A binder approaching a helical surface faces a chemical compromise: it must cover greasy side chains without stripping water from their polar neighbours and offering nothing in return. Here that surface belonged to a hemerythrin-like domain-containing protein from Nocardioides, and the binder was a nanobody. Every structure and every effect on binding that follows was inferred by computation, not seen in an experiment.

The target sequence: MTGPLPTWDESARPTTTTYDDADPGAVARGDHLRQIHDMYRQGLDQVAAALDTAVAARDDEAASATALGEARSGIHALGAPVRTAGSWCGQLCRAVEQHHRIEDAVLYPALRAADDGLAAVLDRLGEEHDVVHALLGRLDDALVVVAREPGDPAHLDALVKVYGHFRTLLESHFRYEESQIGTALGVHHVMV

The starting nanobody: QVQLQESGGGLVQAGGSLRLSCAASRSIDDFVTTNWYRQPPGMQRELVATINSFNLRLYADSVKGRFTISRDRARNTVYLQMNSLKPEDTGVYYCNAVELNLEKATLNEYWGQGTQVTVSS

Numbering runs sequentially along each chain, not by an antibody scheme. At the outset, the nanobody's Val32 in CDR1 and Leu100 and Leu107 in CDR3 converged on target Ile102. In CDR2, Phe54 lay against target Arg94, Ala95 and Gln98, Leu56 against Met39 and Tyr40, and Leu58 against Gln35 and Met39. Each variant carried swaps in the nanobody and was compared with the template, the best design up to that point.

Val32Pro + Leu102Lys scored far below the starting template. Val32 had rested on target Ile102, and the nanobody's Leu102 had grazed target Arg101 and Ala105; the variant could not be placed reliably at all. Proline constrains a loop, and lysine may be repelled by arginine, so either could have been responsible.

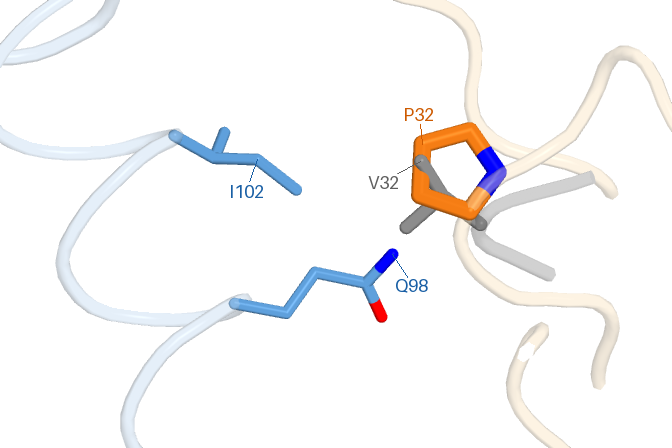
Val32Pro near target Gln98 and Ile102, with the old side chain gray, the new one orange and target residues blue. Dashes in these pictures mark polar contacts in a single prediction; the text follows the consensus of the predictions, so the two can differ.

With Leu100Lys + Leu107Phe, predicted affinity decreased sharply. Both leucines had covered target Ile102, and again no trustworthy pose emerged. A charge beside that hydrocarbon side chain was a plausible problem, as was a rigid ring, but the pair could not be separated.

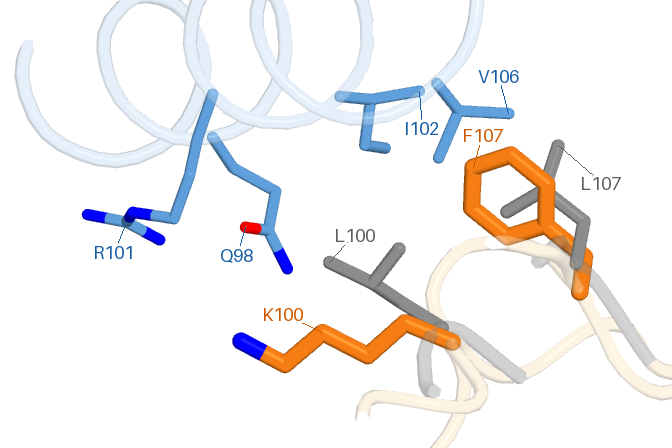
Leu100Lys and Leu107Phe, laid onto the earlier pose, with target Gln98, Arg101, Ile102 and Val106.

Val32Gly on its own ranked far worse. The contact with target Ile102 gave way to a complex with no dependable arrangement. Glycine removes the side chain and loosens the backbone, so valine probably supplied packing, loop shape or both.

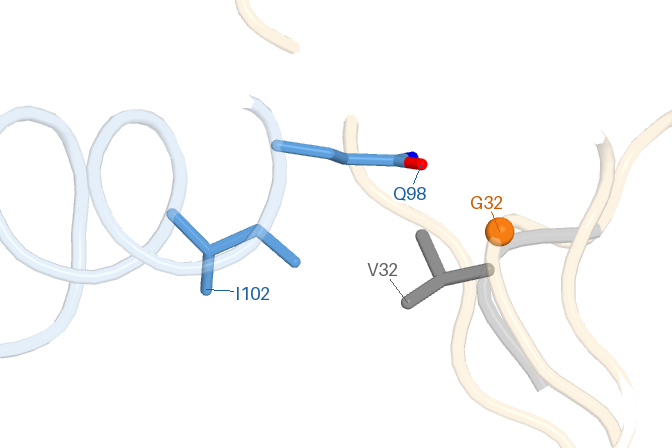
Val32Gly beside target Gln98 and Ile102.

Glu109His scored above the template and replaced it. In CDR3, the glutamate had only brushed Met191, in a loop at the target's C-terminal end, whereas histidine settled against it. A largely neutral ring is likely a better neighbour for methionine than a carboxylate that prefers water.

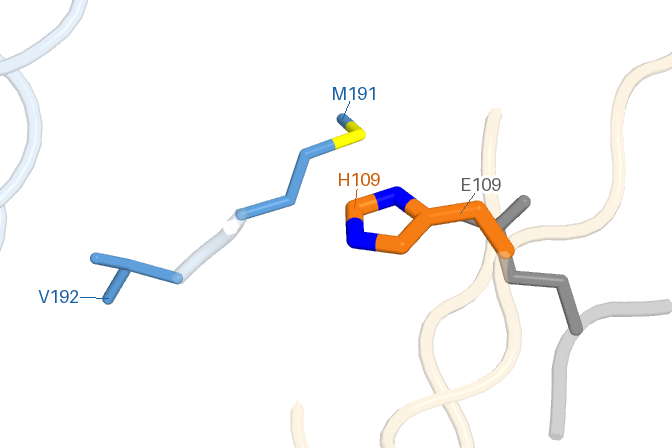
Glu109His with target Met191 and Val192.

Phe54Ile + Leu102Phe was expected to be a weaker binder. Phe54 had spanned target Gln91, Arg94, Ala95 and Gln98, while isoleucine reached only Gln91 and Ala95. The new phenylalanine in CDR3 leaned on target Arg101 just as leucine had, and the nanobody's Leu56 picked up target Gly43. The reduced coverage at position 54 seemed the likelier cause.

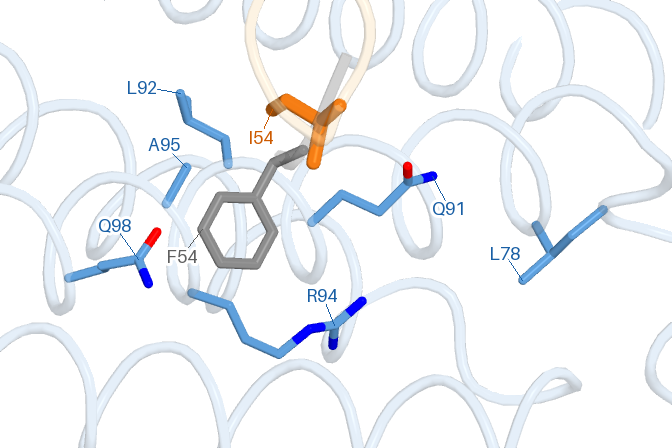
Phe54Ile among target Leu78, Gln91, Leu92, Arg94, Ala95 and Gln98.

Ala105Gly + Leu107Phe ranked much worse. The nanobody's residue 105, in CDR3, was marginal before and after. Phenylalanine kept the leucine's contacts with target Ile102, Val106 and Val192 and added the target's own Leu107, and the nanobody's Leu100 gained Val106. However, His109 came away from target Met191. The bulkier ring or the more flexible glycine may have rearranged the loop; extra contacts did not mean a better fit.

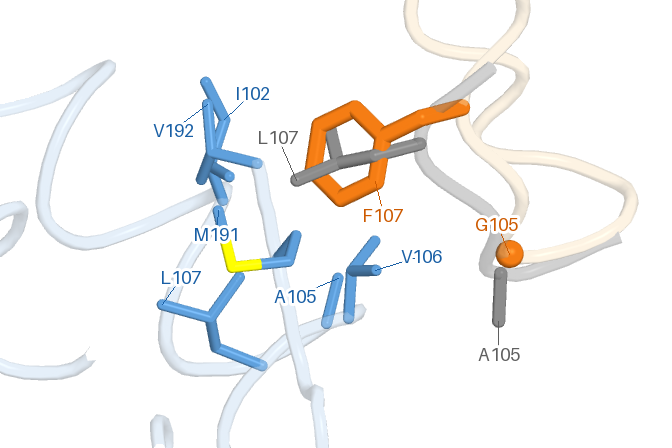
Ala105Gly and Leu107Phe with target Ile102, Ala105, Val106, Leu107, Met191 and Val192.

Leu56Phe + Leu100Phe increased predicted affinity, and both swaps were carried forward. At position 56, the ring held on to target Met39 and Tyr40 and extended to Leu92. At position 100, contact spread from target Ile102 to Arg101, Ala105 and Val106. Both rings apparently covered more nonpolar surface, although neither could take the credit alone.

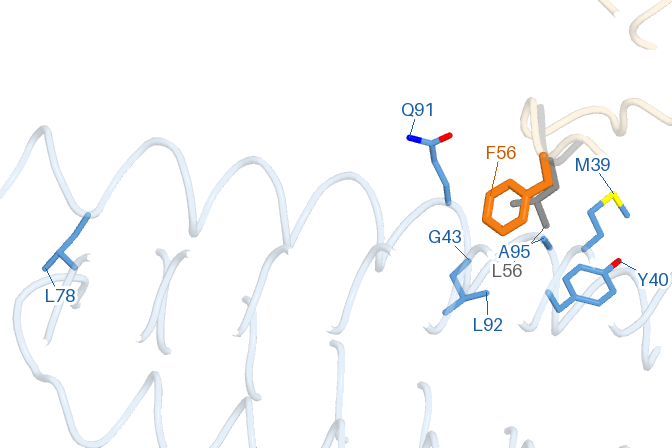
Leu56Phe amid target Met39, Tyr40, Gly43, Leu78, Gln91, Leu92 and Ala95.

Phe54Gln + Ala105Val scored below this new template. Glutamine retained target Arg94 and Ala95, added Gln91 and even formed a hydrogen bond to Arg94, while valine pressed more closely on target Ala105. Elsewhere, the nanobody's Phe56 traded target Tyr40 for Ala95, and Trp111 met target Met191. An exposed hydrogen bond competes with water, and perhaps could not repay the loss of an aromatic face.

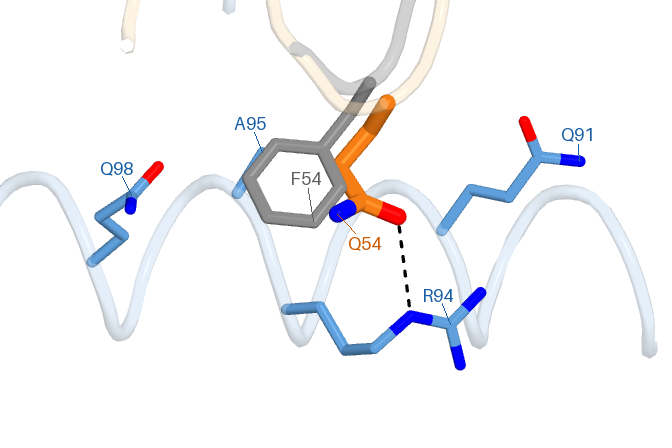
Phe54Gln near target Gln91, Arg94, Ala95 and Gln98.

For Leu107Met + His109Leu, predicted affinity fell steeply. The leucine at 107 had sat on target Ile102 and Val192, but methionine only skimmed them and their neighbours. Leucine at 109 found no lasting partner where histidine had held target Met191. Being hydrophobic was evidently not enough, and shape presumably mattered too.

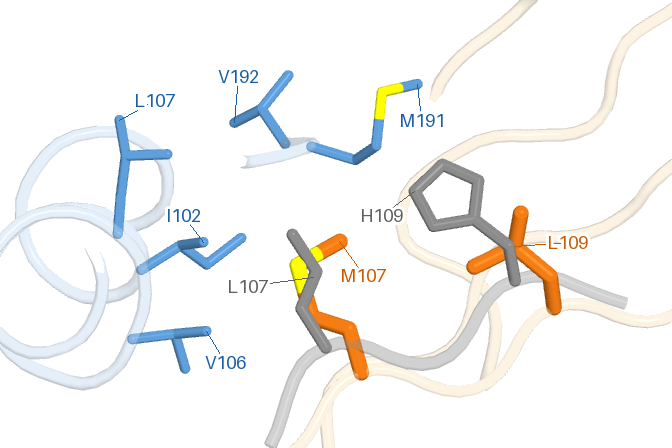
Leu107Met and His109Leu with target Ile102, Val106, Leu107, Met191 and Val192.

Leu58Gly + Leu102Glu ranked better and became the template. Glycine gave up most of the leucine's contact with target Gln35, Asp38 and Met39. Glutamate, meanwhile, turned simple packing on target Arg101 into a salt bridge, and the framework's Gln44 made hydrogen bonds to target Arg29 and the backbone of Gly25. Charge pairing was an attractive explanation, but trimming position 58 may also have let the nanobody settle differently.

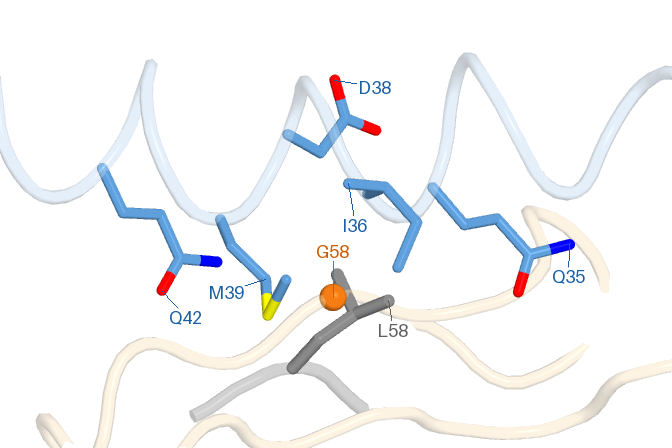
Leu58Gly beside target Gln35, Ile36, Asp38, Met39 and Gln42.

Ser53Phe + Ala105Ser left predicted affinity essentially unchanged, and the template stayed. In CDR2, Ser53 had grazed target Gln98, and phenylalanine made no persistent contact. Serine at 105 moved into closer contact with target Ala105. Both positions seemed to lie at the rim, where the added ring had little to bury.

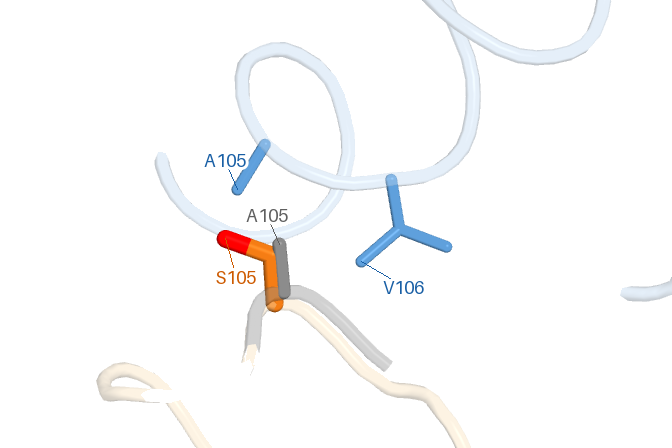
Ala105Ser next to target Ala105 and Val106.

Phe56Met + Leu107Ala scored about level with the template and was not kept. Methionine retained target Met39 and Ala95 and gained Tyr40, but lost Gly43, Trp88, Gln91 and Leu92. Alanine touched target Val106 in place of Ile102 and Val192. The contacts did not explain why so much could be shed at no evident cost, but neither original side chain looked indispensable.

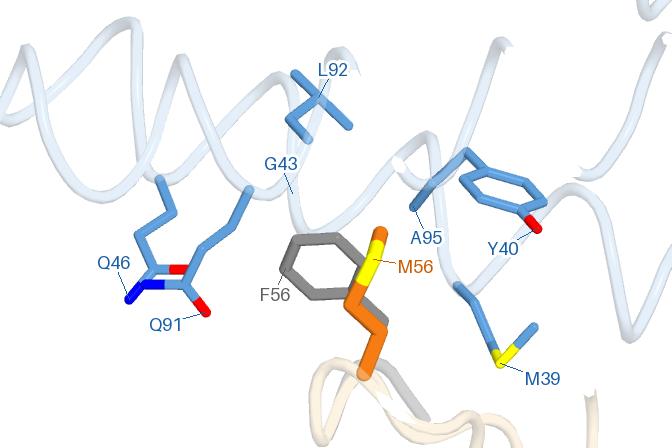
Phe56Met among target Met39, Tyr40, Gly43, Gln46, Gln91, Leu92 and Ala95.

Asn52Leu + Tyr59Arg was expected to be a stronger binder, so both CDR2 swaps entered the template. Asparagine had touched only target Met39, whereas leucine nestled against Ile36, Met39 and Tyr40. Tyr59 had brushed target Arg34 and Gln35, and arginine had no stable partner. The nanobody's Thr33 now met target Ile36, and its Asn35 and Thr50 hydrogen-bonded to target His32, while Gln44 left target Gly25 and Val32 left target Gln98. Replacing an amide with hydrocarbon on a greasy patch was the likelier source of the gain, though it was not tested alone.

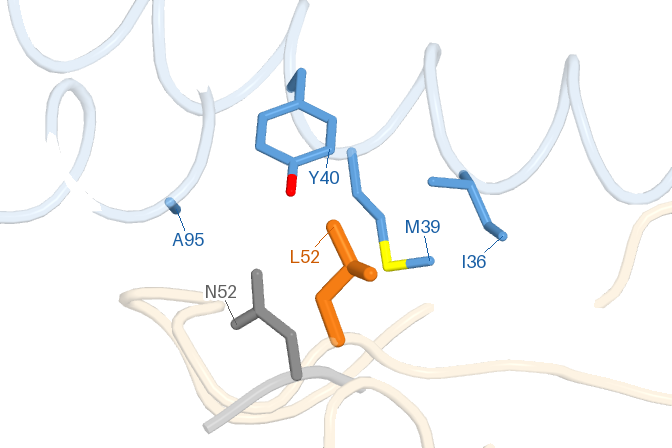
Asn52Leu with target Ile36, Met39, Tyr40 and Ala95.

Thr33Ile + Thr50Arg scored far below that template. Isoleucine in CDR1 only grazed target Ile36, on which threonine had rested. Arginine in CDR2 reached target Ile36 and Met39 but gave up Gln35 and the hydrogen bond to His32. The nanobody's Asn35 and Leu47 also lost target His32, and Leu52 lost Ile36, despite new contacts elsewhere. The larger side chains probably pried apart a closely fitted region.

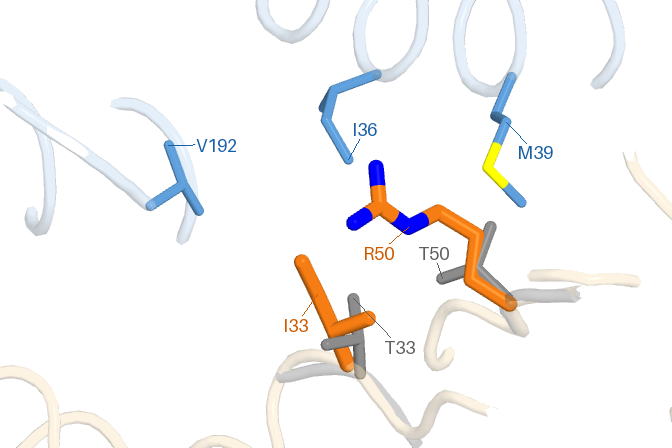
Thr33Ile and Thr50Arg, with the old binder laid onto the new pose, near target Ile36, Met39 and Val192.

Asn55Lys + Phe56Leu ranked about the same and was set aside. Position 55 in CDR2 remained peripheral, brushing target Gln91 instead of Met39 and Gln42. Leucine kept the ring's contacts with target Gly43, Gln46, Trp88 and Gln91, missing only Val47, while the nanobody's Thr50 slipped off target Met39. Position 56 again seemed to accept a nonaromatic hydrophobe.

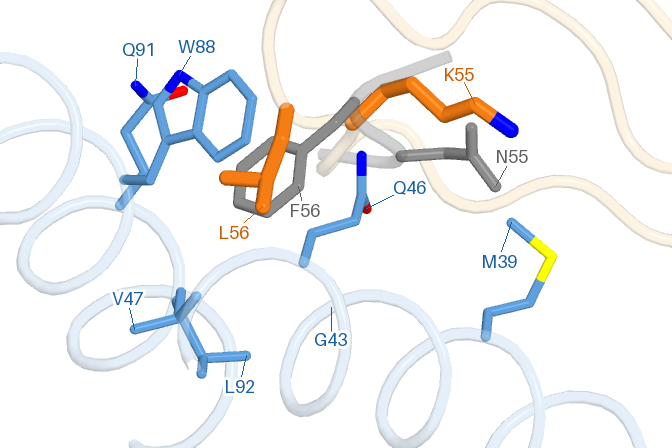
Asn55Lys and Phe56Leu with target Met39, Gly43, Gln46, Val47, Trp88, Gln91 and Leu92.

Asn35Asp decreased predicted affinity. This CDR1 asparagine had hydrogen-bonded to target His32, but aspartate held no steady contact and the pose shifted. The nanobody's Thr50 and Leu47 lost His32 and Thr33 lost target Ile36; new hydrogen bonds from Tyr37 to target His32 and from the Leu47 backbone to target Gln35 did not compensate. The two side chains are nearly the same size, so the added charge or the missing amide donor was the probable cause.

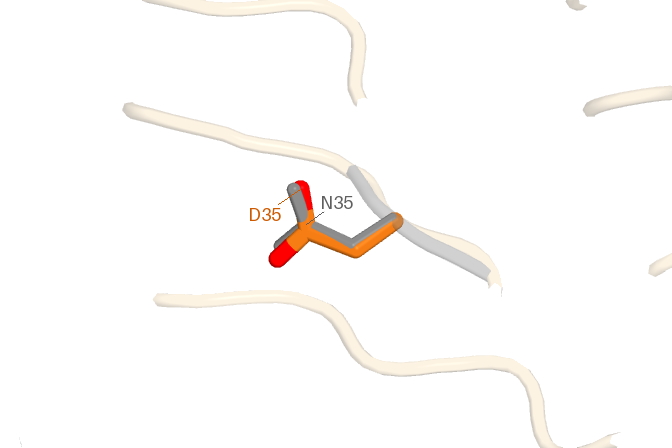
Asn35Asp, with the old binder laid onto the new pose and no target residue close enough to be drawn.

The best design overall therefore combined Asn52Leu + Leu56Phe + Leu58Gly + Tyr59Arg + Leu100Phe + Leu102Glu + Glu109His. It ranked far better than the start, and its interface was predicted with confidence.

Its sequence: QVQLQESGGGLVQAGGSLRLSCAASRSIDDFVTTNWYRQPPGMQRELVATILSFNFRGRADSVKGRFTISRDRARNTVYLQMNSLKPEDTGVYYCNAVEFNEEKATLNHYWGQGTQVTVSS

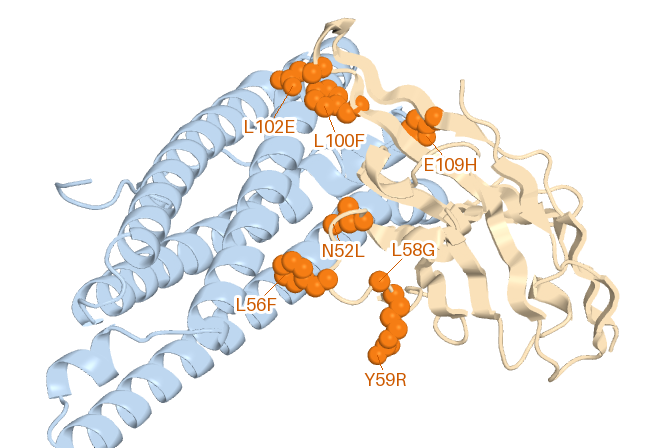
The whole final complex, with the target pale blue, the binder pale orange and side chains that differ from the start as orange spheres.

The predictions favored a binder that covered two hydrophobic regions. Around target Ile102 and Val106, that meant Val32 and Phe100, supported by Leu107. Across target Ile36, Met39, Tyr40, Trp88 and Leu92, it meant Leu52, an aromatic ring at 54 and a sizeable hydrophobe at 56. They also favored well-matched polar partners: glutamate at 102 for target Arg101, histidine at 109 against target Met191, and small, neutral Asn35 and Thr50 for target His32.

The clearest swaps to avoid were glycine at the nanobody's position 32 and aspartate at 35, each of which lowered predicted affinity by itself. Evidence from paired swaps also argued against lysine at 100, phenylalanine or methionine at 107, losing the ring at 54 or 109, and extra bulk at 33 and 50.